Designing a minibinder against a bacterial MOSC domain-containing protein

A glycine, the only amino acid without a side chain, sat in a helix at the binding site of the target, a bacterial MOSC domain-containing protein. Every structure and binding outcome described here was predicted by computation, and none was measured.

Target sequence: MIRHIFIAPLKDAPAKSVEHVEALEEQGLEGDRYAEARNRKTPDCQVTFIELEEIAAFTAQTGLAMAPESPRRNIVTEGVRLNPLVGKRFRIGEALLEGLELCEPCGKFMRNTHREALKFFVHRGGLRARIVTGGQLRVGDKILAADE

Starting binder, 74 residues: SEEDEELFLQLEVIFAILEYKGKFKSEKDIEEFKKQVARLKGNEDGDESKSDAYKKRVKKLSKKYKVNLSQYLE

Predicted structure:
Amino acid sequence: MIRHIFIAPLKDAPAKSVEHVEALEEQGLEGDRYAEARNRKTPDCQVTFIELEEIAAFTAQTGLAMAPESPRRNIVTEGVRLNPLVGKRFRIGEALLEGLELCEPCGKFMRNTHREALKFFVHRGGLRARIVTGGQLRVGDKILAADE
Amino acid sequence: SEEDEELFLQLEVIFAILEYKGKFKSEKDIEEFKKQVARLKGNEDGDESKSDAYKKRVKKLSKKYKVNLSQYLE
Repeated sequence: MIRHIFIAPLKDAPAKSVEHVEALEEQGLEGDRYAEARNRKTPDCQVTFIELEEIAAFTAQTGLAMAPESPRRNIVTEGVRLNPLVGKRFRIGEALLEGLELCEPCGKFMRNTHREALKFFVHRGGLRARIVTGGQLRVGDKILAADE
Repeated sequence: SEEDEELFLQLEVIFAILEYKGKFKSEKDIEEFKKQVARLKGNEDGDESKSDAYKKRVKKLSKKYKVNLSQYLE
């Protein structure tokens, strides 16, 4: 299910926690930097997800704090494995999404959090997805596999 | 230095990404990648900054494996 939703209007603006947001078909989340017209030329940048369990596992393994907003992903999930969704469609409420690729850690992620995060989050950094059909996303919504 | 350690960590991430995407065709291809990384560690170009040498190497790797690796340099 969705545990947190974060948006930021600009690349370097602080992430803002919201209880709901409109997922805009083939664009991104309303009010988020990825929904800007210039970003629609790069469909791998529409919406990003990370598992809360991976954030918690980082702290458990390293002893280092990491807040849910620190990875700068849009959707923080609980109780769903994201990696198997690469190349697959899934529903959140009325929205239909498709997993595109793993959202691997970058140098900026490491510099904004901890050096240890770079290696830890390899193949654990979440999922990039596109929005096939728009709809509202809410904290508490379930993430359900779709066969189509 | 701390900057050197960051650059080598980024190269380890690039290796993991290329491996996951199936871009290495043989053990020889993997060994060649490791040799290119070792050259950056040795700073063989002397007259270039390590950041410039890193960017140059990542650009070469991006062309070789046909993957946009620059997205991971930030």

That glycine, Gly107, lay against Gln10 in the binder's first helix. Along this helix, glutamates paired with the target's Arg111, Arg115 and Lys119, while binder Val13 met target Leu118 and Val122. The binder's C-terminal loop also reached the target. Each trial mutated the baseline, meaning the best design so far, and was compared with it.

1. Y72R replaced a tyrosine in the binder's terminal loop that rested on target Glu104. Predicted binding was reduced, and the binder could not be placed reliably. Although arginine can pair with glutamate, its charge apparently did not substitute for the ring.

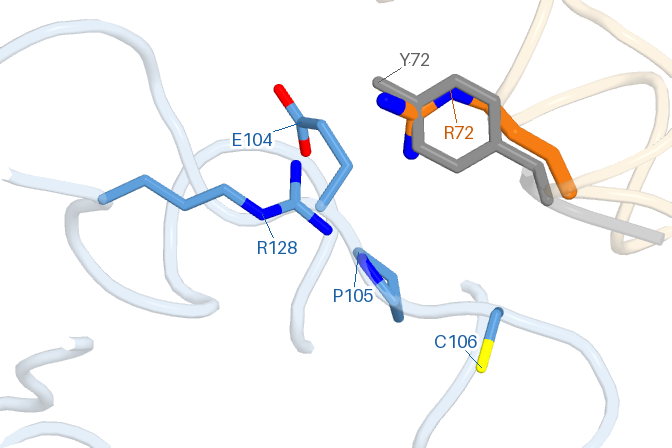
Y72R laid onto the earlier pose, with the old side chain gray, the new one orange, and target Glu104, Pro105, Cys106 and Arg128 blue. Each close-up shows one of several predicted models, with close polar atoms joined by dashes; the text follows the consensus of the predictions, so the two can differ.

2. L9M exchanged a first-helix leucine lying against target Arg115 and Lys119. Predicted binding was essentially unchanged, so leucine stayed. Methionine touched target Arg115 and Leu118, suggesting that one large nonpolar side chain served about as well as another.

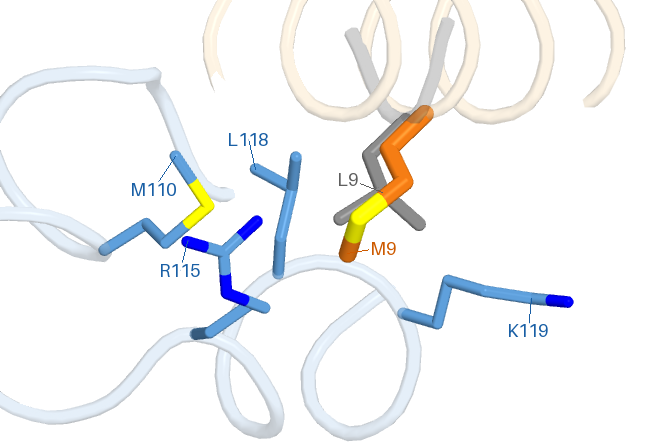
L9M beside target Met110, Arg115, Leu118 and Lys119.

3. Y72M swapped the tyrosine on target Glu104 for a flexible nonpolar residue. The mutation was predicted to impair binding. No dependable binding geometry emerged, which suggested that hydrophobicity alone was insufficient here.

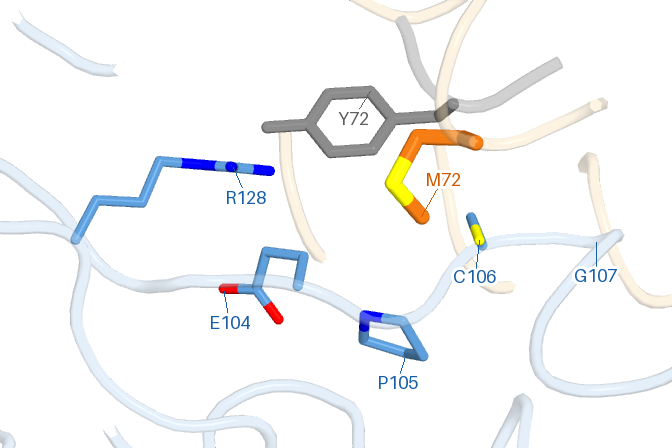
Y72M near target Glu104, Pro105 and Cys106.

4. Q71H/Y72N changed the same tyrosine along with binder Gln71, which grazed target Cys106 and Arg128. The pair was inferior by the score and gave no convincing complex. Loss of the ring was again a plausible cause, though the histidine may have contributed.

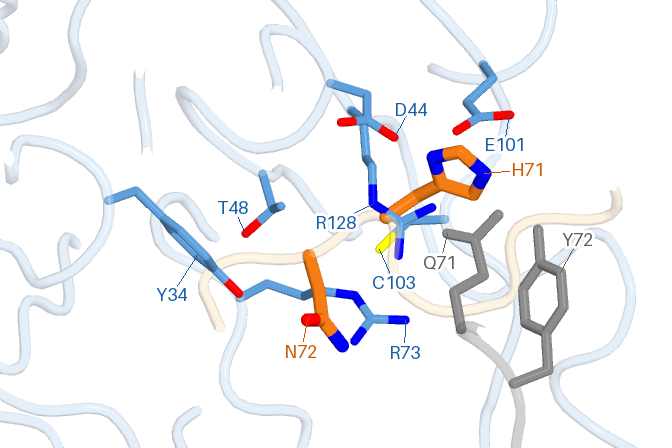
Q71H/Y72N laid onto the earlier pose, near target Glu101, Cys103 and Arg128.

5. A16L/Y72F enlarged an alanine that scarcely reached target Val122 and His123, and removed the hydroxyl from the tyrosine on target Glu104. Predicted binding was greatly improved, and this became the baseline. Leu16 settled against target Val122 and Phe72 against target Cys106, while binder Gln10 gained a hydrogen bond to the backbone of target Gly107. Closer nonpolar packing probably helped, but the two mutations could not be credited separately.

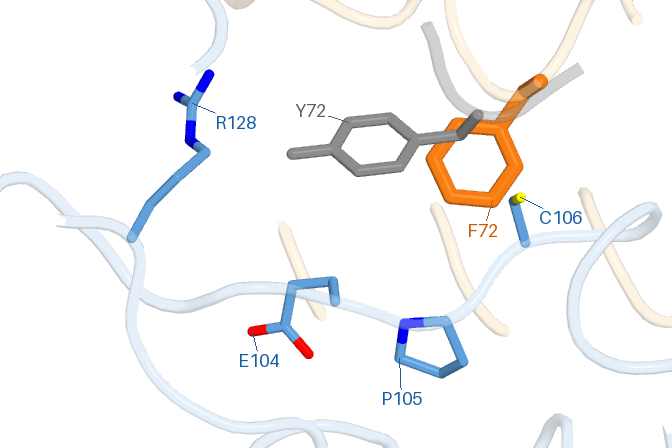
Y72F with target Glu104, Pro105, Cys106 and Arg128.

6. I17V/Y20L shrank an isoleucine touching target Glu104 and a tyrosine touching target Leu102 and His123. Together they were predicted to weaken binding. The binder shifted, both new residues met target His123, and binder Lys21 lost its salt bridge to target Glu101. Trimming both side chains may have left the helix less well seated.

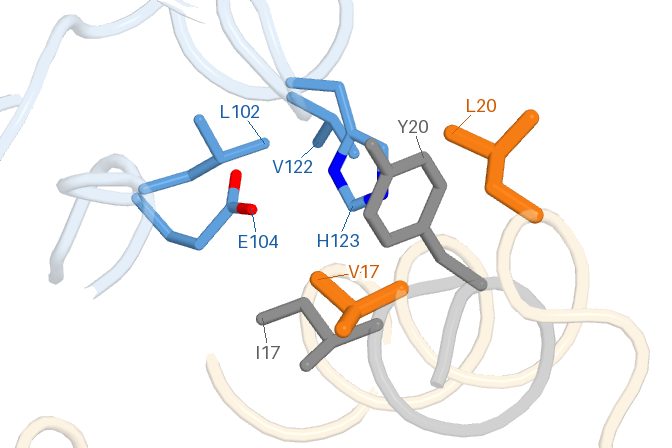
I17V/Y20L among target Leu102, Glu104, Val122 and His123.

7. E6K/E74D altered binder Glu6, which lay on target Met110 and paired with Arg111, and binder Glu74, which paired with target Lys11 and hydrogen-bonded through its backbone to Arg111. Predicted binding was sharply reduced, with no reliable placement. Lysine facing arginine was likely repulsive, although shortening the terminal side chain may also have mattered.

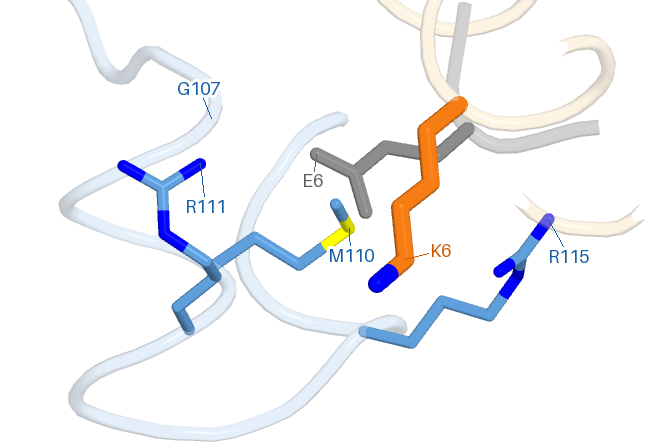
E6K near target Gly107, Met110, Arg111 and Arg115.

8. L9E/F72V replaced the leucine, now only brushing target Arg115, Leu118 and Lys119, and the phenylalanine on target Cys106. This design was far inferior by the score. Glu9 formed a salt bridge with target Arg115, but Val72 hardly reached the target and binder Gln10 lost its hold on target Gly107. The new charge pair apparently could not compensate for the losses.

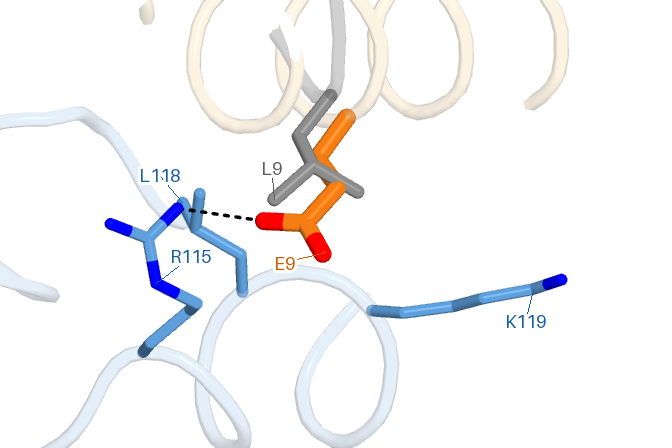
L9E beside target Arg115, Leu118 and Lys119.

9. E2Q/E12L neutralized binder Glu2, in marginal contact with target Arg115, and binder Glu12, salt-bridged to target Lys119. The mutations were predicted to impair binding severely, and no trustworthy complex formed. Removing negative charge opposite a basic surface was a likely cause.

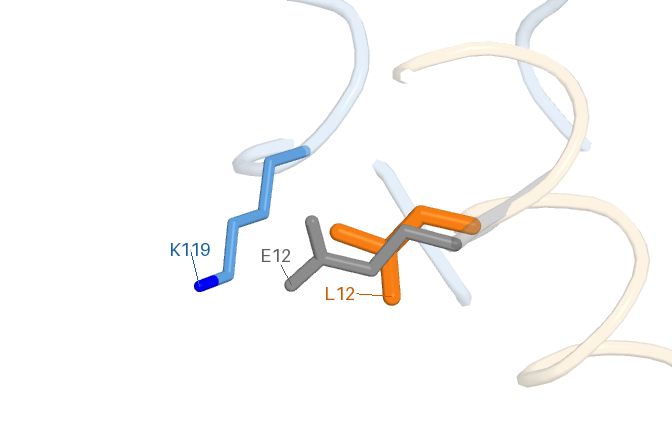
E12L with target Lys119.

10. E6Q/Y20H changed the glutamate paired with target Arg111 and the tyrosine on target Leu102 and His123. Predicted binding was reduced. Of their target partners, Gln6 kept only Met110 and His20 only His123. Either the missing salt bridge or the smaller ring could have been responsible.

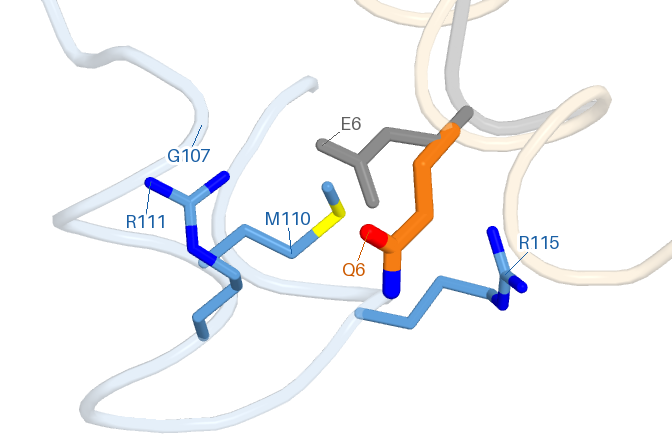
E6Q beside target Gly107, Met110, Arg111 and Arg115.

11. E12V/Y20F replaced the glutamate paired with target Lys119 and took the hydroxyl off the tyrosine on target Leu102 and His123. A large reduction in predicted binding followed, leaving the binder's position uncertain. As in trial 9, suspicion fell on the loss of binder Glu12, though neither trial isolated it.

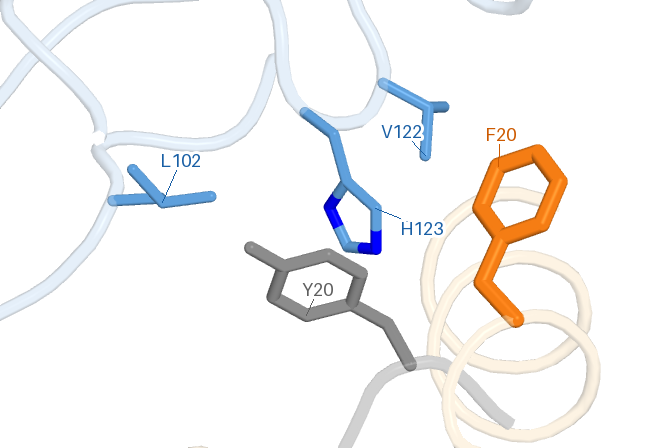
Y20F near target Leu102, Val122 and His123.

12. L9P/L16V mutated the leucine skimming target Arg115, Leu118 and Lys119 and the leucine resting on target Val122. The pair was predicted to weaken binding greatly and yielded no credible arrangement. Proline lacks the amide hydrogen needed within a helix and may have distorted it, while valine offered less reach.

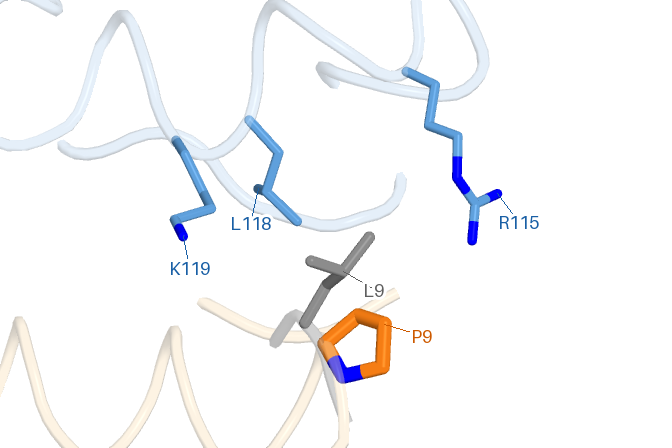
L9P laid onto the earlier pose, with target Arg115, Leu118 and Lys119.

13. L9A/Q10N shortened the same loosely engaged Leu9 and the glutamine bonded to the backbone of target Gly107. Predicted binding was improved, and both mutations entered the baseline. The binder moved, bringing Ala9 against target Met110 and Leu118, while Asn10 preserved the hydrogen bond. Binder Glu2 gained a salt bridge to target Arg111 as binder Glu5 lost its own to target Arg115. Shorter side chains plausibly let the helix sit closer.

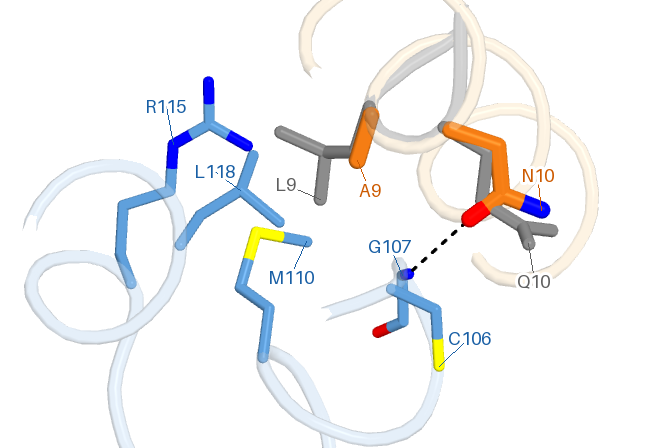
L9A/Q10N with the old binder laid onto the new pose, near target Gly107, Met110 and Leu118.

14. F72Y restored the hydroxyl to a ring now in light contact with target Glu104 and Pro105. The variant was inferior by the score. Tyr72 hydrogen-bonded to the backbone of target Pro105 and leaned on Cys106, but binder Gln71 lost contacts with target Leu102 and Glu104, and binder Glu74 lost a salt bridge with target Arg128. Accommodating the hydroxyl seemingly cost the rest of the loop more than it gained.

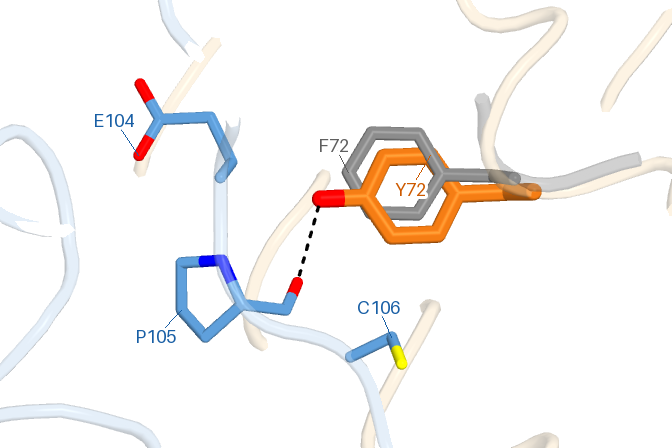
F72Y beside target Glu104, Pro105 and Cys106.

15. A9E/N43I changed the alanine on target Met110 and Leu118 and a loop asparagine with no lasting target contact. Predicted binding was strongly reduced, and no reliable complex emerged. Forcing a charge against nonpolar residues was the likelier cause, though an effect of Ile43 on the binder's fold could not be excluded.

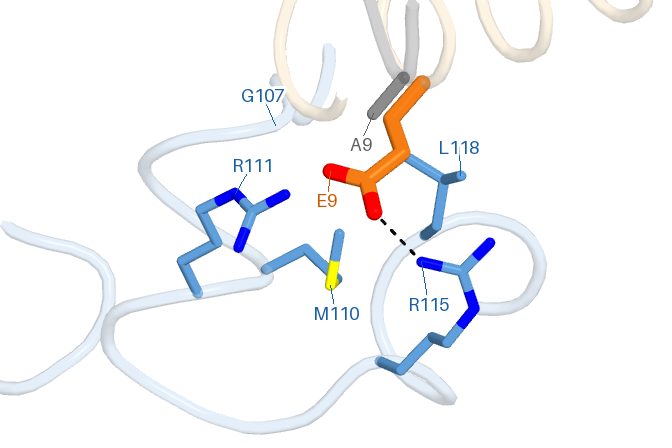
A9E among target Gly107, Met110, Arg115 and Leu118.

16. A9L returned leucine to the position facing target Met110 and Leu118. This single mutation was predicted to impair binding greatly. Leucine touched target Gly107 and Met110 but gave up Leu118, suggesting that the repositioned helix had little room for bulk there.

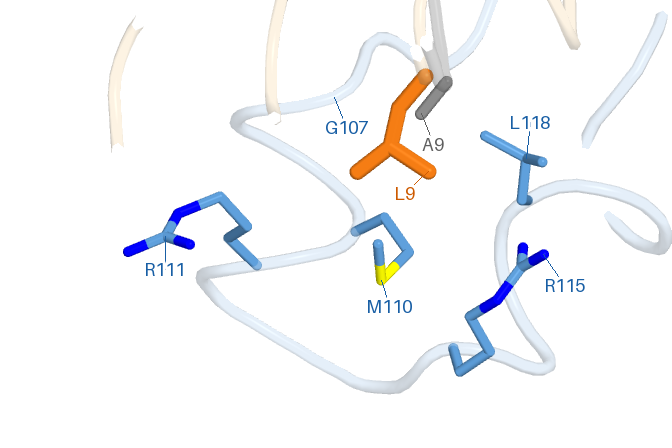
A9L near target Gly107, Met110 and Leu118.

17. Y20L replaced a tyrosine that still rested on target His123 but had left Leu102. The design was superior by the score and became the baseline. Leu20 only grazed target Val122 and His123, yet binder Glu12, Leu16 and Gln71 gained contacts with target Leu118, Lys119 and Glu101, respectively. Removing the ring may have let other residues settle. The contrast with trial 6 could reflect either I17V or the earlier binding geometry.

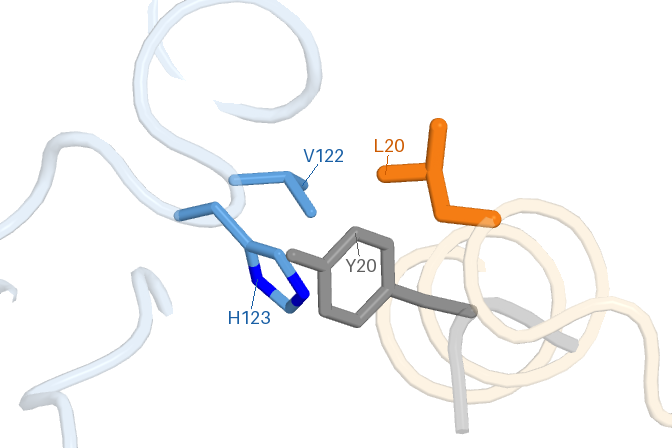
Y20L beside target Val122 and His123.

18. E6N/A9L altered the glutamate that lay along target Gly107 and Lys108 and paired with Arg111, plus the alanine on target Met110 and Leu118. Predicted binding was greatly reduced. Asn6 made a hydrogen bond to target Arg111 in place of the salt bridge, and Leu9 met target Gly107 and Leu118. Given trial 16, leucine alone might have explained the loss.

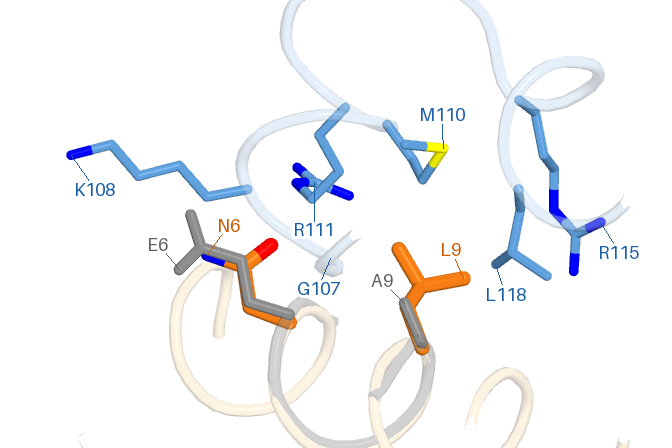
E6N/A9L among target Gly107, Met110, Arg111 and Leu118.

The best design overall came from trial 17 and carried L9A/Q10N/A16L/Y20L/Y72F. Its interface was modelled with confidence, and its predicted binding was greatly improved over the start.

Final binder: SEEDEELFANLEVIFLILELKGKFKSEKDIEEFKKQVARLKGNEDGDESKSDAYKKRVKKLSKKYKVNLSQFLE

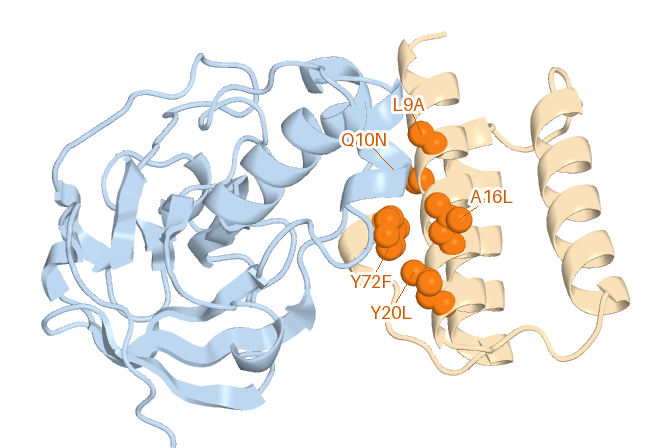
The whole final complex, with the target pale blue, the binder pale orange and the side chains that differ from the start as orange spheres.

Against this target, the predictions favored a close-fitting helix with a nonpolar middle and acidic flanks. Position 9 suited a small alanine against target Met110 and Leu118, beside an amide at position 10 bonded to the backbone of target Gly107. Aliphatic residues continued the face: Val13 on target Pro105 and Leu118, Leu16 on target Lys119 and Val122, and Ile17 on target Glu104 and His123. In this geometry, leucine was preferred to tyrosine at position 20. Binder Glu6 and Glu12 paired with target Arg111 and Arg115. In the terminal loop, phenylalanine was favored at position 72, with Gln71 hydrogen-bonding around target Glu101 to Glu104 and Glu74 pairing with target Arg128.

The predictions disfavored bulk at position 9 once the helix had shifted, and nonaromatic residues or an added hydroxyl at position 72. Designs with glutamate or proline at position 9, or without the acid at position 6 or 12, also fared worse, although each of those mutations came paired with another.